Reshaping an antibody interface against a STAS protein

The target is a sulfate transporter/antisigma-factor antagonist (STAS) protein from Rhodospirillales, possibly a single domain of it. Its site is a largely helical surface with adjoining loops, and the binder is an antibody Fv made of VH and VL chains.

Target sequence: MGQDEIGDLGIIHLDGAQTLRTADETYSKLREEGGRYAVLEIDCLGVTEVDLSFIQMLIAARTRARSMGRTLRLAHPASGALLEALERGGFLTGIPDQATDQAFWLQPEKA

Starting Fv: VH: QVQLKESGPGLVAPSQSLSITCTVSGFFIKFQDFHWVRQPPGKGLEWLGVIDFEGDKYYNSALMSRVSISKDNSKSQVFLKMKSLQTDDTAMYYCARFDFLGFLLEPSFPYWGQGTSVTVSS VL: QAVVTQESALTTSPGETVTLTCRSSTGAVTTSNYANWVQEKPDHLFTGLIGGTNNRFPGVPARFSGSLIGDKAALTITGAQTEDEAIYFCALLYDDRAVFGGGTKLTVL

This is the structural model for those sequences.
Amino acid sequence: MGQDEIGDLGIIHLDGAQTLRTADETYSKLREEGGRYAVLEIDCLGVTEVDLSFIQMLIAARTRARSMGRTLRLAHPASGALLEALERGGFLTGIPDQATDQAFWLQPEKA
Amino acid sequence: QVQLKESGPGLVAPSQSLSITCTVSGFFIKFQDFHWVRQPPGKGLEWLGVIDFEGDKYYNSALMSRVSISKDNSKSQVFLKMKSLQTDDTAMYYCARFDFLGFLLEPSFPYWGQGTSVTVSS
Amino acid sequence: QAVVTQESALTTSPGETVTLTCRSSTGAVTTSNYANWVQEKPDHLFTGLIGGTNNRFPGVPARFSGSLIGDKAALTITGAQTEDEAIYFCALLYDDRAVFGGGTKLTVL
């Protein structure tokens, strides 16, 4: 079995408050790990607080992954603090025929 | 409510420098790309450059020696600076771009500032 | 280096369907060019209509749609209205750089 420079699947577990104060550290981790895997999954089950900056940060990280031919996705459907923040921000009320944005939050693909 | 408001000097003498500030409200600018665009009187739009969410900058190749873009995330401000102005730099100057609330996960220009007029005249 | 070309002017009538096109000098327009359509109304009032080829921004009337037709990006107004009289710009992205077309003046008579 040969060594591959890029791994197949990586997983990052996030927990606690994910807000503007922590956004730089969290994005740096996602950016660094996103370069090592064809698919990077983000597990948000341990996240207890979310503001708009976390949502914006995840969108930015996904956009960068896609530009590099990589996939960033959630390990689980949005729940708890993240789901509440998405609902408050109106991120889940998009046009139905643009289901790709809602699928990122609510129906992530599995490899 | 997302708003972009440009402010600049209005009148500038030839060979002087221009500084324009775009003030953004309604979201955090850290994870957004911002473009500067101008429209000379009676003409179309000319893209000047972009500062992306990671802080990288790309400029119109015809202008890149004279243009710089920067931002201050803590003040929610994006800056355009141009040097060595000439009369043909007279234009309306706009800041533009971001995908409000993540509705589109693709680069887009949904929101534009009101623009600020810059006249280069002695 | 890339040049983006649009019709300089088009005329239509209320209730008619009109299509504006946007061509790239570098080849066929693809979804990787993230075509954007922007409307300019009097006094430099710019409003985004379409991004990423075919995605209408919030609040944009359903009569506006974006697509790729042949080698070009297209903006279609189905059932044009008198308030749609405006200048329409397309922008194509090449990597991280945007290039605007010259704009199409749409007259609705």
């Amino acid at each position: 079995m040969g060594q591959d420079e890029i791994g197949d699947l990586g997983i990052i577990h996030l927990d606690g408050a994910q807000t503007l104060r922590t956004a730089d550290e969290t994005y740096s981790k996602l950016r660094e790990e996103g370069g090592r895997y064809a698919v990077l999954e983000i597990d948000c089950l341990g996240v207890t607080e979310v503001d708009l900056s976390f949502i914006q940060m995840l969108i930015a990280a996904r956009t960068r992954a896609r530009s590099m031919g990589r996939t960033l996705r959630l390990a689980h459907p949005a729940s708890g603090a993240l789901l509440e923040a998405l609902e408050r921000g109106g991120f889940l009320t998009g046009i139905p025929d643009q289901a790709t944005d809602q699928a990122f939050w609510l129906q992530p693909e599995k490899a | 409510q997302v708003q972009l408001k440009e402010s600049g000097p209005g009148l500038v003498a030839p060979s002087q420098s221009l500084s324009i500030t775009c003030t953004v409200s309604g979201f955090f600018i850290k994870f957004q790309d911002f473009h500067w665009v101008r429209q000379p009187p009676g003409k179309g739009l000319e893209w000047l450059g972009v500062i992306d969410f990671e802080g990288d900058k790309y400029y119109n190749s015809a202008l890149m020696s004279r243009v710089s873009i920067s931002k201050d995330n803590s003040k929610s401000q994006v800056f355009l600076k141009m040097k060595s102005l000439q009369t043909d730099d007279t234009a309306m100057y706009y800041c533009a771009r971001f995908d409000f609330l993540g509705f589109l996960l693709e680069p887009s220009f949904p929101y534009w500032g009101q623009g600020t007029s810059v006249t280069v005249s002695s | 280096q890339a040049v983006v070309t649009q019709e300089s002017a088009l005329t239509t009538s209320p209730g008619e369907t009109v299509t504006l096109t946007c061509r790239s000098s570098t080849g066929a327009v693809t979804t990787s060019n993230y075509a954007n359509w922007v409307q300019e109304k009097p006094d430099h009032l710019f409003t985004g209509l379409i991004g990423g080829t075919n995605n209408r921004f919030p609040g944009v009337p359903a009569r506006f749609s974006g697509s790729l037709i042949g080698d070009k990006a297209a903006l279609t107004i189905t059932g044009a209205q008198t308030e749609d009289e405006a200048i329409y710009f397309c922008a194509l992205l090449y990597d991280d750089r945007a290039v605007f077309g010259g704009g199409t003046k749409l007259t609705v008579l």

Residues are numbered sequentially along each chain, not by an antibody convention. Every structure and every effect on binding described here comes from computation rather than experiment.

The site mixes nonpolar side chains, such as target L20, M57 and A60, with charged ones, including D24, R31, R62, R64 and R66. The starting Fv reaches it through the three VH loops, CDR-H1, CDR-H2 and CDR-H3. Each variant is built from the best design so far, the incumbent, and compared with it.

The first variant is VH F53->Y + VH G102->N. In CDR-H2, F53 rests against target A60, while G102 in CDR-H3 only grazes target I59, F91 and D101. The variant scores below the starting design. It has no reliable bound pose, so its contacts cannot be read. The added hydroxyl may fit poorly, or the loop may need the flexibility of glycine, but the two changes cannot be separated.

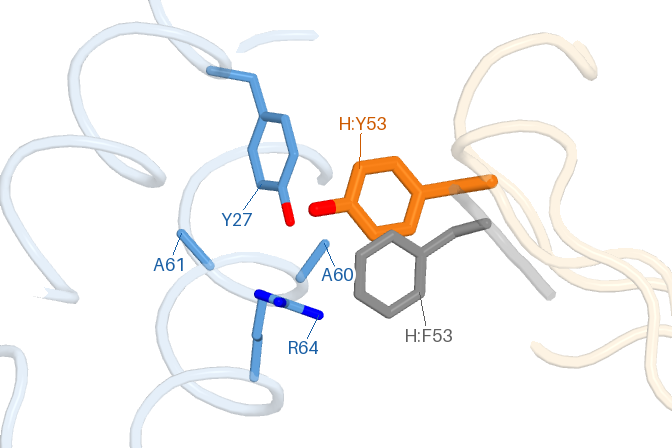
VH F53->Y near target Y27, A60, A61 and R64, with the variant laid onto the earlier pose; the old side chain is gray, the new one orange and the target residues blue. These views use one predicted model apiece and draw its polar contacts as dashes; some don't hold up in repeat predictions, and the text doesn't count them.

VH F103->T replaces a CDR-H3 ring that lightly touches target G94 and D101. Predicted affinity is essentially unchanged, and the starting design stays. Threonine keeps a faint contact with D101, which suggests that the ring contributes little.

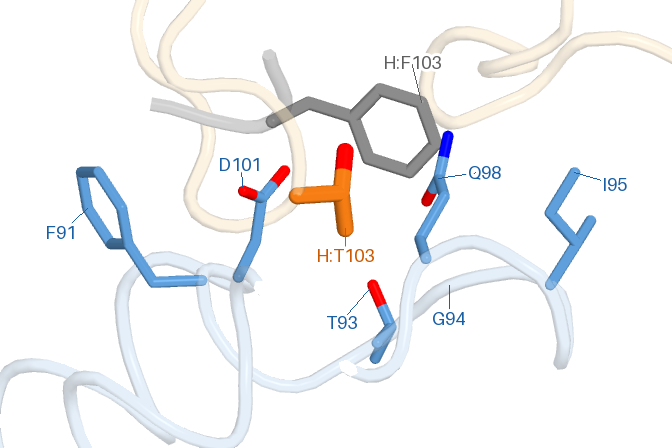
VH F103->T beside target F91, T93, G94, I95, Q98 and D101.

VL N55->I alters a CDR-L2 residue with no steady contact with the target. Predicted affinity falls, and no dependable pose emerges. The contacts do not explain this result, although asparagine could be helping to shape its own loop.

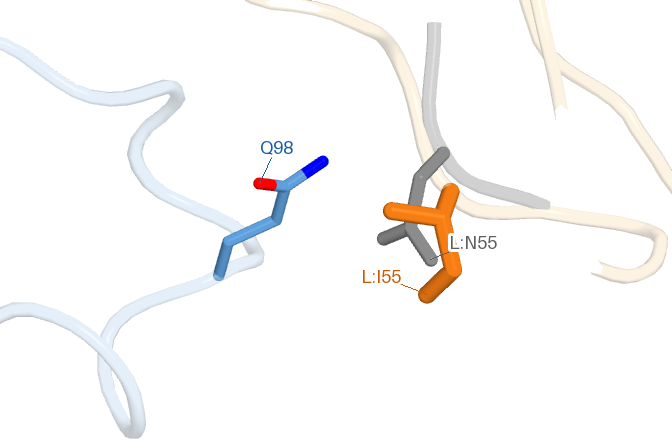
VL N55->I with target Q98.

Next comes VH E54->M + VH L105->R. E54 in CDR-H2 hydrogen-bonds to target Y27, lies against Y27 and R64, and forms salt bridges with R31 and R64. L105 in CDR-H3 packs against target I59 and R62, and makes a backbone hydrogen bond to R66. The pair is expected to reduce affinity, and the binding mode becomes uncertain. Methionine cannot form salt bridges, and the new arginine would bring positive charge close to target R62 and R66. Either could be responsible.

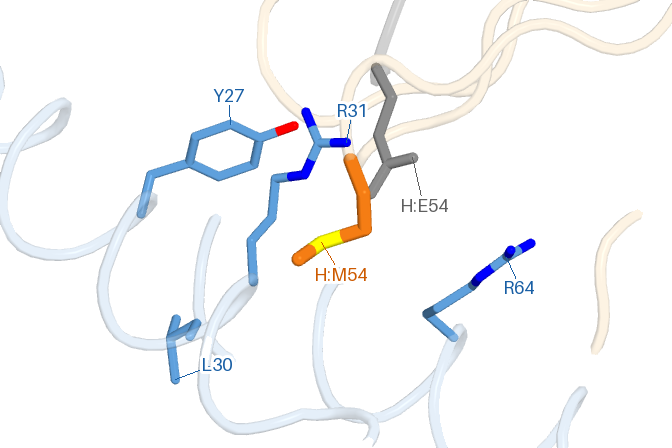
VH E54->M among target Y27, L30, R31 and R64.

VH E54->R changes the same glutamate alone, again the partner of target Y27, R31 and R64. Predicted affinity decreases sharply, and the model finds no convincing pose. Charge reversal is the likely cause, since it replaces attraction to the target arginines with repulsion. The starting design remains the incumbent.

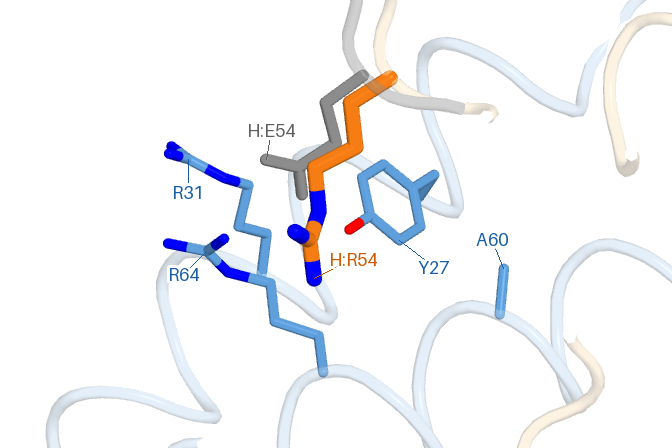
VH E54->R, laid onto the earlier pose, with target Y27, R31, A60 and R64.

The next variant combines VH Q32->L + VH E54->D + VH F103->E + VH L104->G. Q32 in CDR-H1 grazes target Q56, E54 holds its polar network, F103 skims target G94 and D101, and L104 brushes D101. This variant scores above the starting design and becomes the incumbent, with all four changes carried forward. L32 now packs against target Q56, and D54 retains the hydrogen bond to Y27 and the salt bridge to R31. E103 lightly touches target R62, R66, T100, D101 and A103, while G104 lies near R66. An acid plausibly suits these arginines, and glycine may let the loop settle closer, but no single change can be credited.

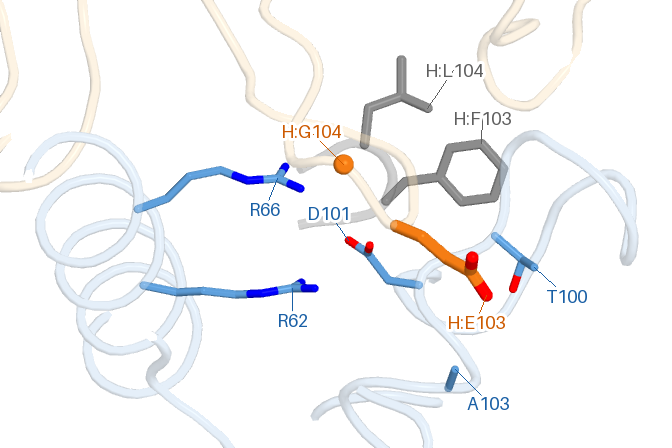
VH F103->E + VH L104->G near target R62, R66, T100, D101 and A103, with the old binder laid onto the new pose.

VH F100->Y adds a hydroxyl to a CDR-H3 ring that sits against target T63. Predicted affinity rises, and the change is kept. Tyrosine preserves that packing, and VH F27 gains a contact with target Q56. No hydrogen bond from the hydroxyl to the target is evident, so the benefit may come from a small adjustment in fit.

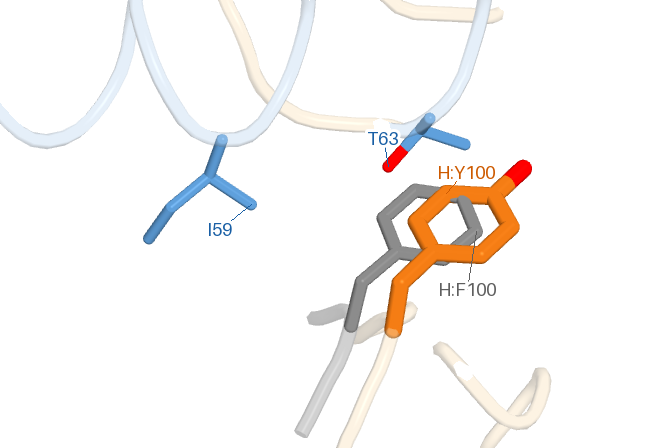
VH F100->Y with target I59 and T63.

In VH D54->E + VH G102->L, the aspartate being replaced now bridges both target R31 and R64, besides bonding to Y27. The glycine makes only glancing contact with target R62, A99, T100 and D101. The variant scores below the incumbent. E54 keeps the salt bridges and the hydrogen bond, and L102 packs against target D101 and makes backbone hydrogen bonds to R62 and D101. However, VH E103 and G104 lose their backbone bonds to target R62 and R66, respectively, and VH F53 loses its packing against R64. New contacts at one position apparently cost more elsewhere. Both variants that replace G102 fare worse, though neither tests it alone.

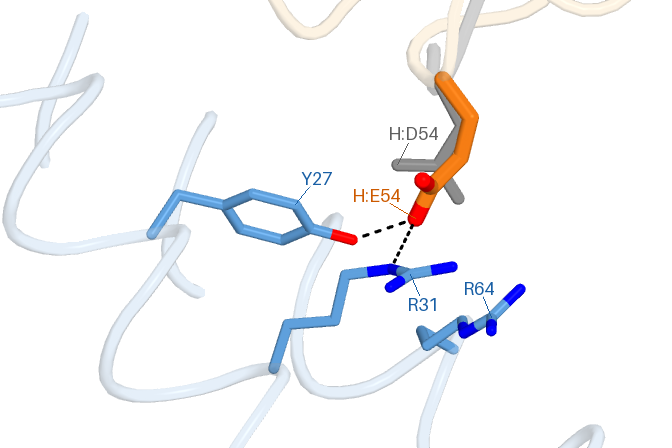
VH D54->E with target Y27, R31 and R64.

VH L32->S + VH G104->Y replaces a leucine that, in the incumbent, lightly touches target Q56, and a glycine whose backbone bonds to target R66. Predicted affinity decreases. Y104 keeps the backbone bond, but S32 has no steady contact, the pose shifts, and VH D54 no longer packs against target Y27. Lost nonpolar bulk at 32 or added bulk at 104 could each unsettle the fit.

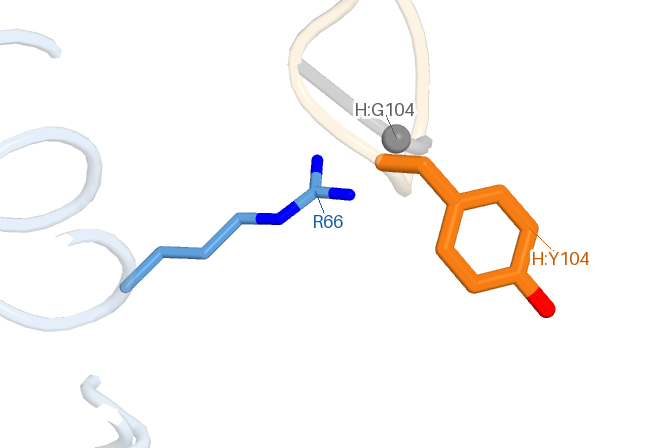
VH G104->Y beside target R66.

VH K30->R exchanges one base for another in CDR-H1, where lysine forms a salt bridge with target D24. The change is expected to enhance affinity, and it joins the incumbent. Arginine keeps the bridge, although VH F27 loses its packing against target Q56. The broad, flat guanidinium group probably pairs with the carboxylate better than the lysine amine does.

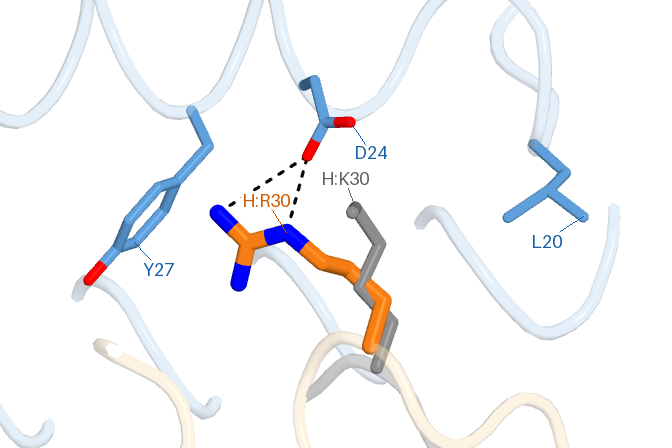
VH K30->R with target L20, D24 and Y27.

Another variant carries VH F27->K + VH R30->I + VH L32->K + VL R56->K. F27 grazes target L52 and Q56, and L32 also brushes Q56. R30 bridges to target D24, and VL R56, in CDR-L2, bridges to target D97. Predicted affinity falls steeply, and no trustworthy pose remains. Isoleucine cannot pair with D24, and lysines replace two nonpolar residues in the same loop. These are plausible causes, but the share of each change, including the conservative one in VL, is unknown.

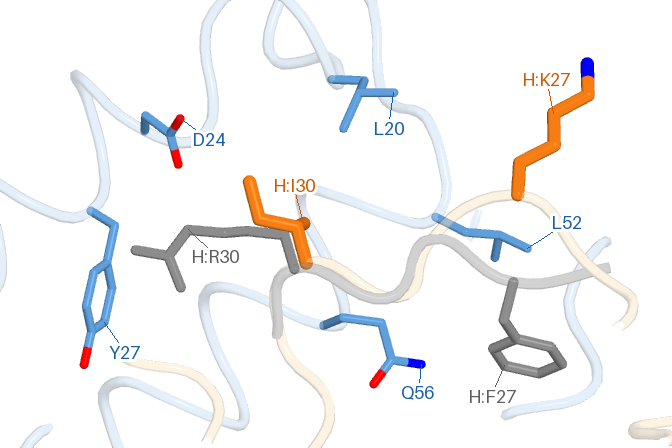
VH R30->I + VH F27->K near target L20, D24, Y27, L52 and Q56.

VL F57->N removes a CDR-L2 ring that has no steady target contact. The variant scores about level with the incumbent and is not adopted. Asparagine also stays clear of the target, as expected for a position outside the interface.

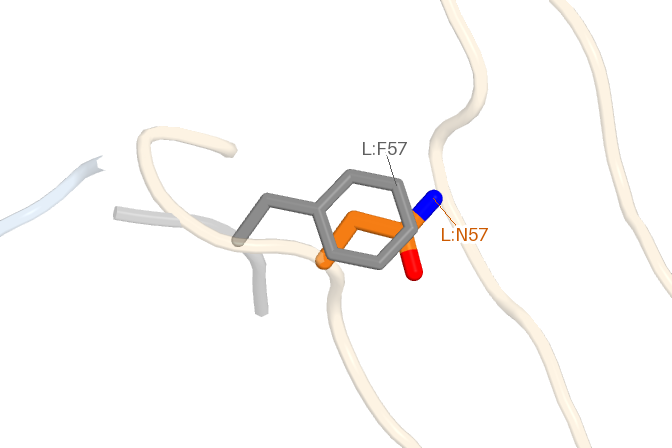
VL F57->N, with no target residue close enough to be drawn.

VH L32->I + VL F57->L changes the leucine that skims target Q56, together with that same noncontacting ring. Predicted affinity increases, and both changes are carried forward. I32 packs against Q56, VH L105 gains a backbone hydrogen bond to target R66, and VL L57 makes no steady contact. The branched isoleucine is the likelier contributor because it touches the target, although it is not tested alone.

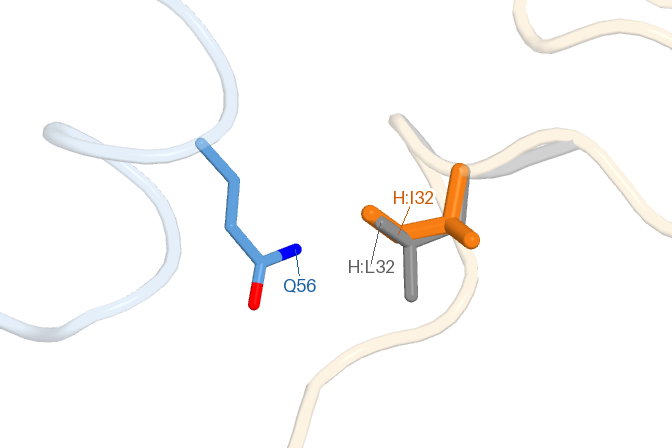
VH L32->I beside target Q56.

VH F31->E puts an acid in place of a CDR-H1 ring that nestles among target A23, Y27, Q56, M57 and A60. The variant scores far below the incumbent and has no reliable pose. Glutamate probably loses the ring's broad packing and forces a charge into a mostly nonpolar patch, so F31 stays.

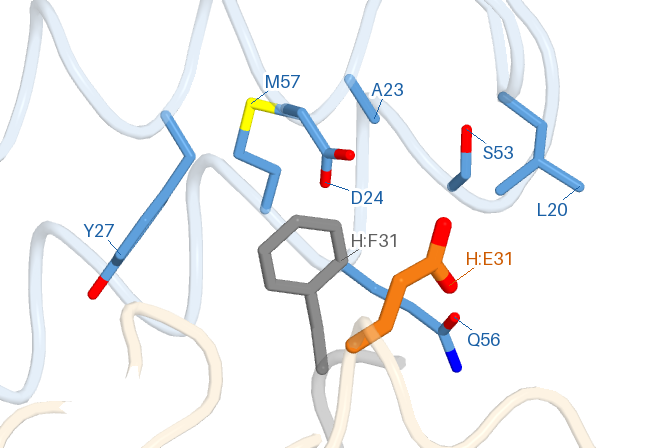
VH F31->E among target L20, A23, D24, Y27, S53, Q56 and M57.

The best design overall therefore carries VH K30->R + VH Q32->I + VH E54->D + VH F100->Y + VH F103->E + VH L104->G + VL F57->L. It scores far above the starting Fv, and its interface is predicted with confidence.

Final Fv: VH: QVQLKESGPGLVAPSQSLSITCTVSGFFIRFIDFHWVRQPPGKGLEWLGVIDFDGDKYYNSALMSRVSISKDNSKSQVFLKMKSLQTDDTAMYYCARFDYLGEGLEPSFPYWGQGTSVTVSS VL: QAVVTQESALTTSPGETVTLTCRSSTGAVTTSNYANWVQEKPDHLFTGLIGGTNNRLPGVPARFSGSLIGDKAALTITGAQTEDEAIYFCALLYDDRAVFGGGTKLTVL

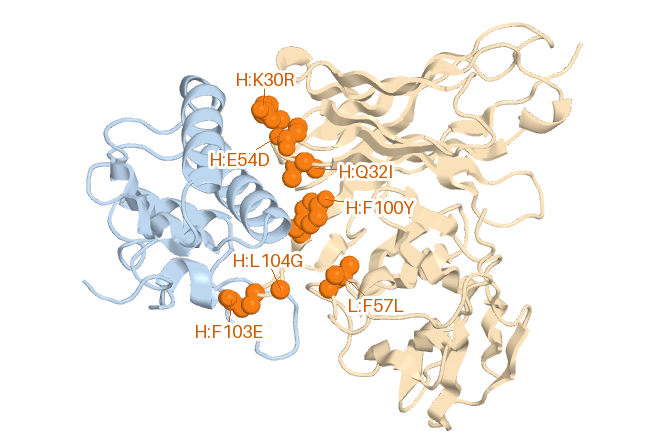
The final complex, with the target pale blue, the binder pale orange and the side chains that differ from the start shown as orange spheres.

The predictions favor a nonpolar center bordered by complementary charges. VH F31 supplies an aromatic ring for the patch around target Y27, M57 and A60. Beside it, VH F28 covers target L20, L52 and S53, the aliphatic VH I32 meets Q56, and VH F53 and Y100 pack against T63. Around this center, the modelled interface pairs the acids VH D52 and D54 with target R64, D54 also with R31, and VH E103 with R62. Arginines at VH 30 and VL 56 answer target D24 and D97. In CDR-H3, glycines at VH 102 and 104 appear to suit a loop that makes backbone hydrogen bonds to target R62 and R66, with VH L105 packed alongside.

The clearest things to avoid, by these predictions, are an acid at VH 31 and a base at VH 54. Larger residues at the two glycines and serine or lysine at VH 32 are also suspect, though they appear only in combined changes. Even a position without steady target contact calls for care, since VL 57 tolerates substitution while isoleucine at VL 55 is expected to reduce affinity.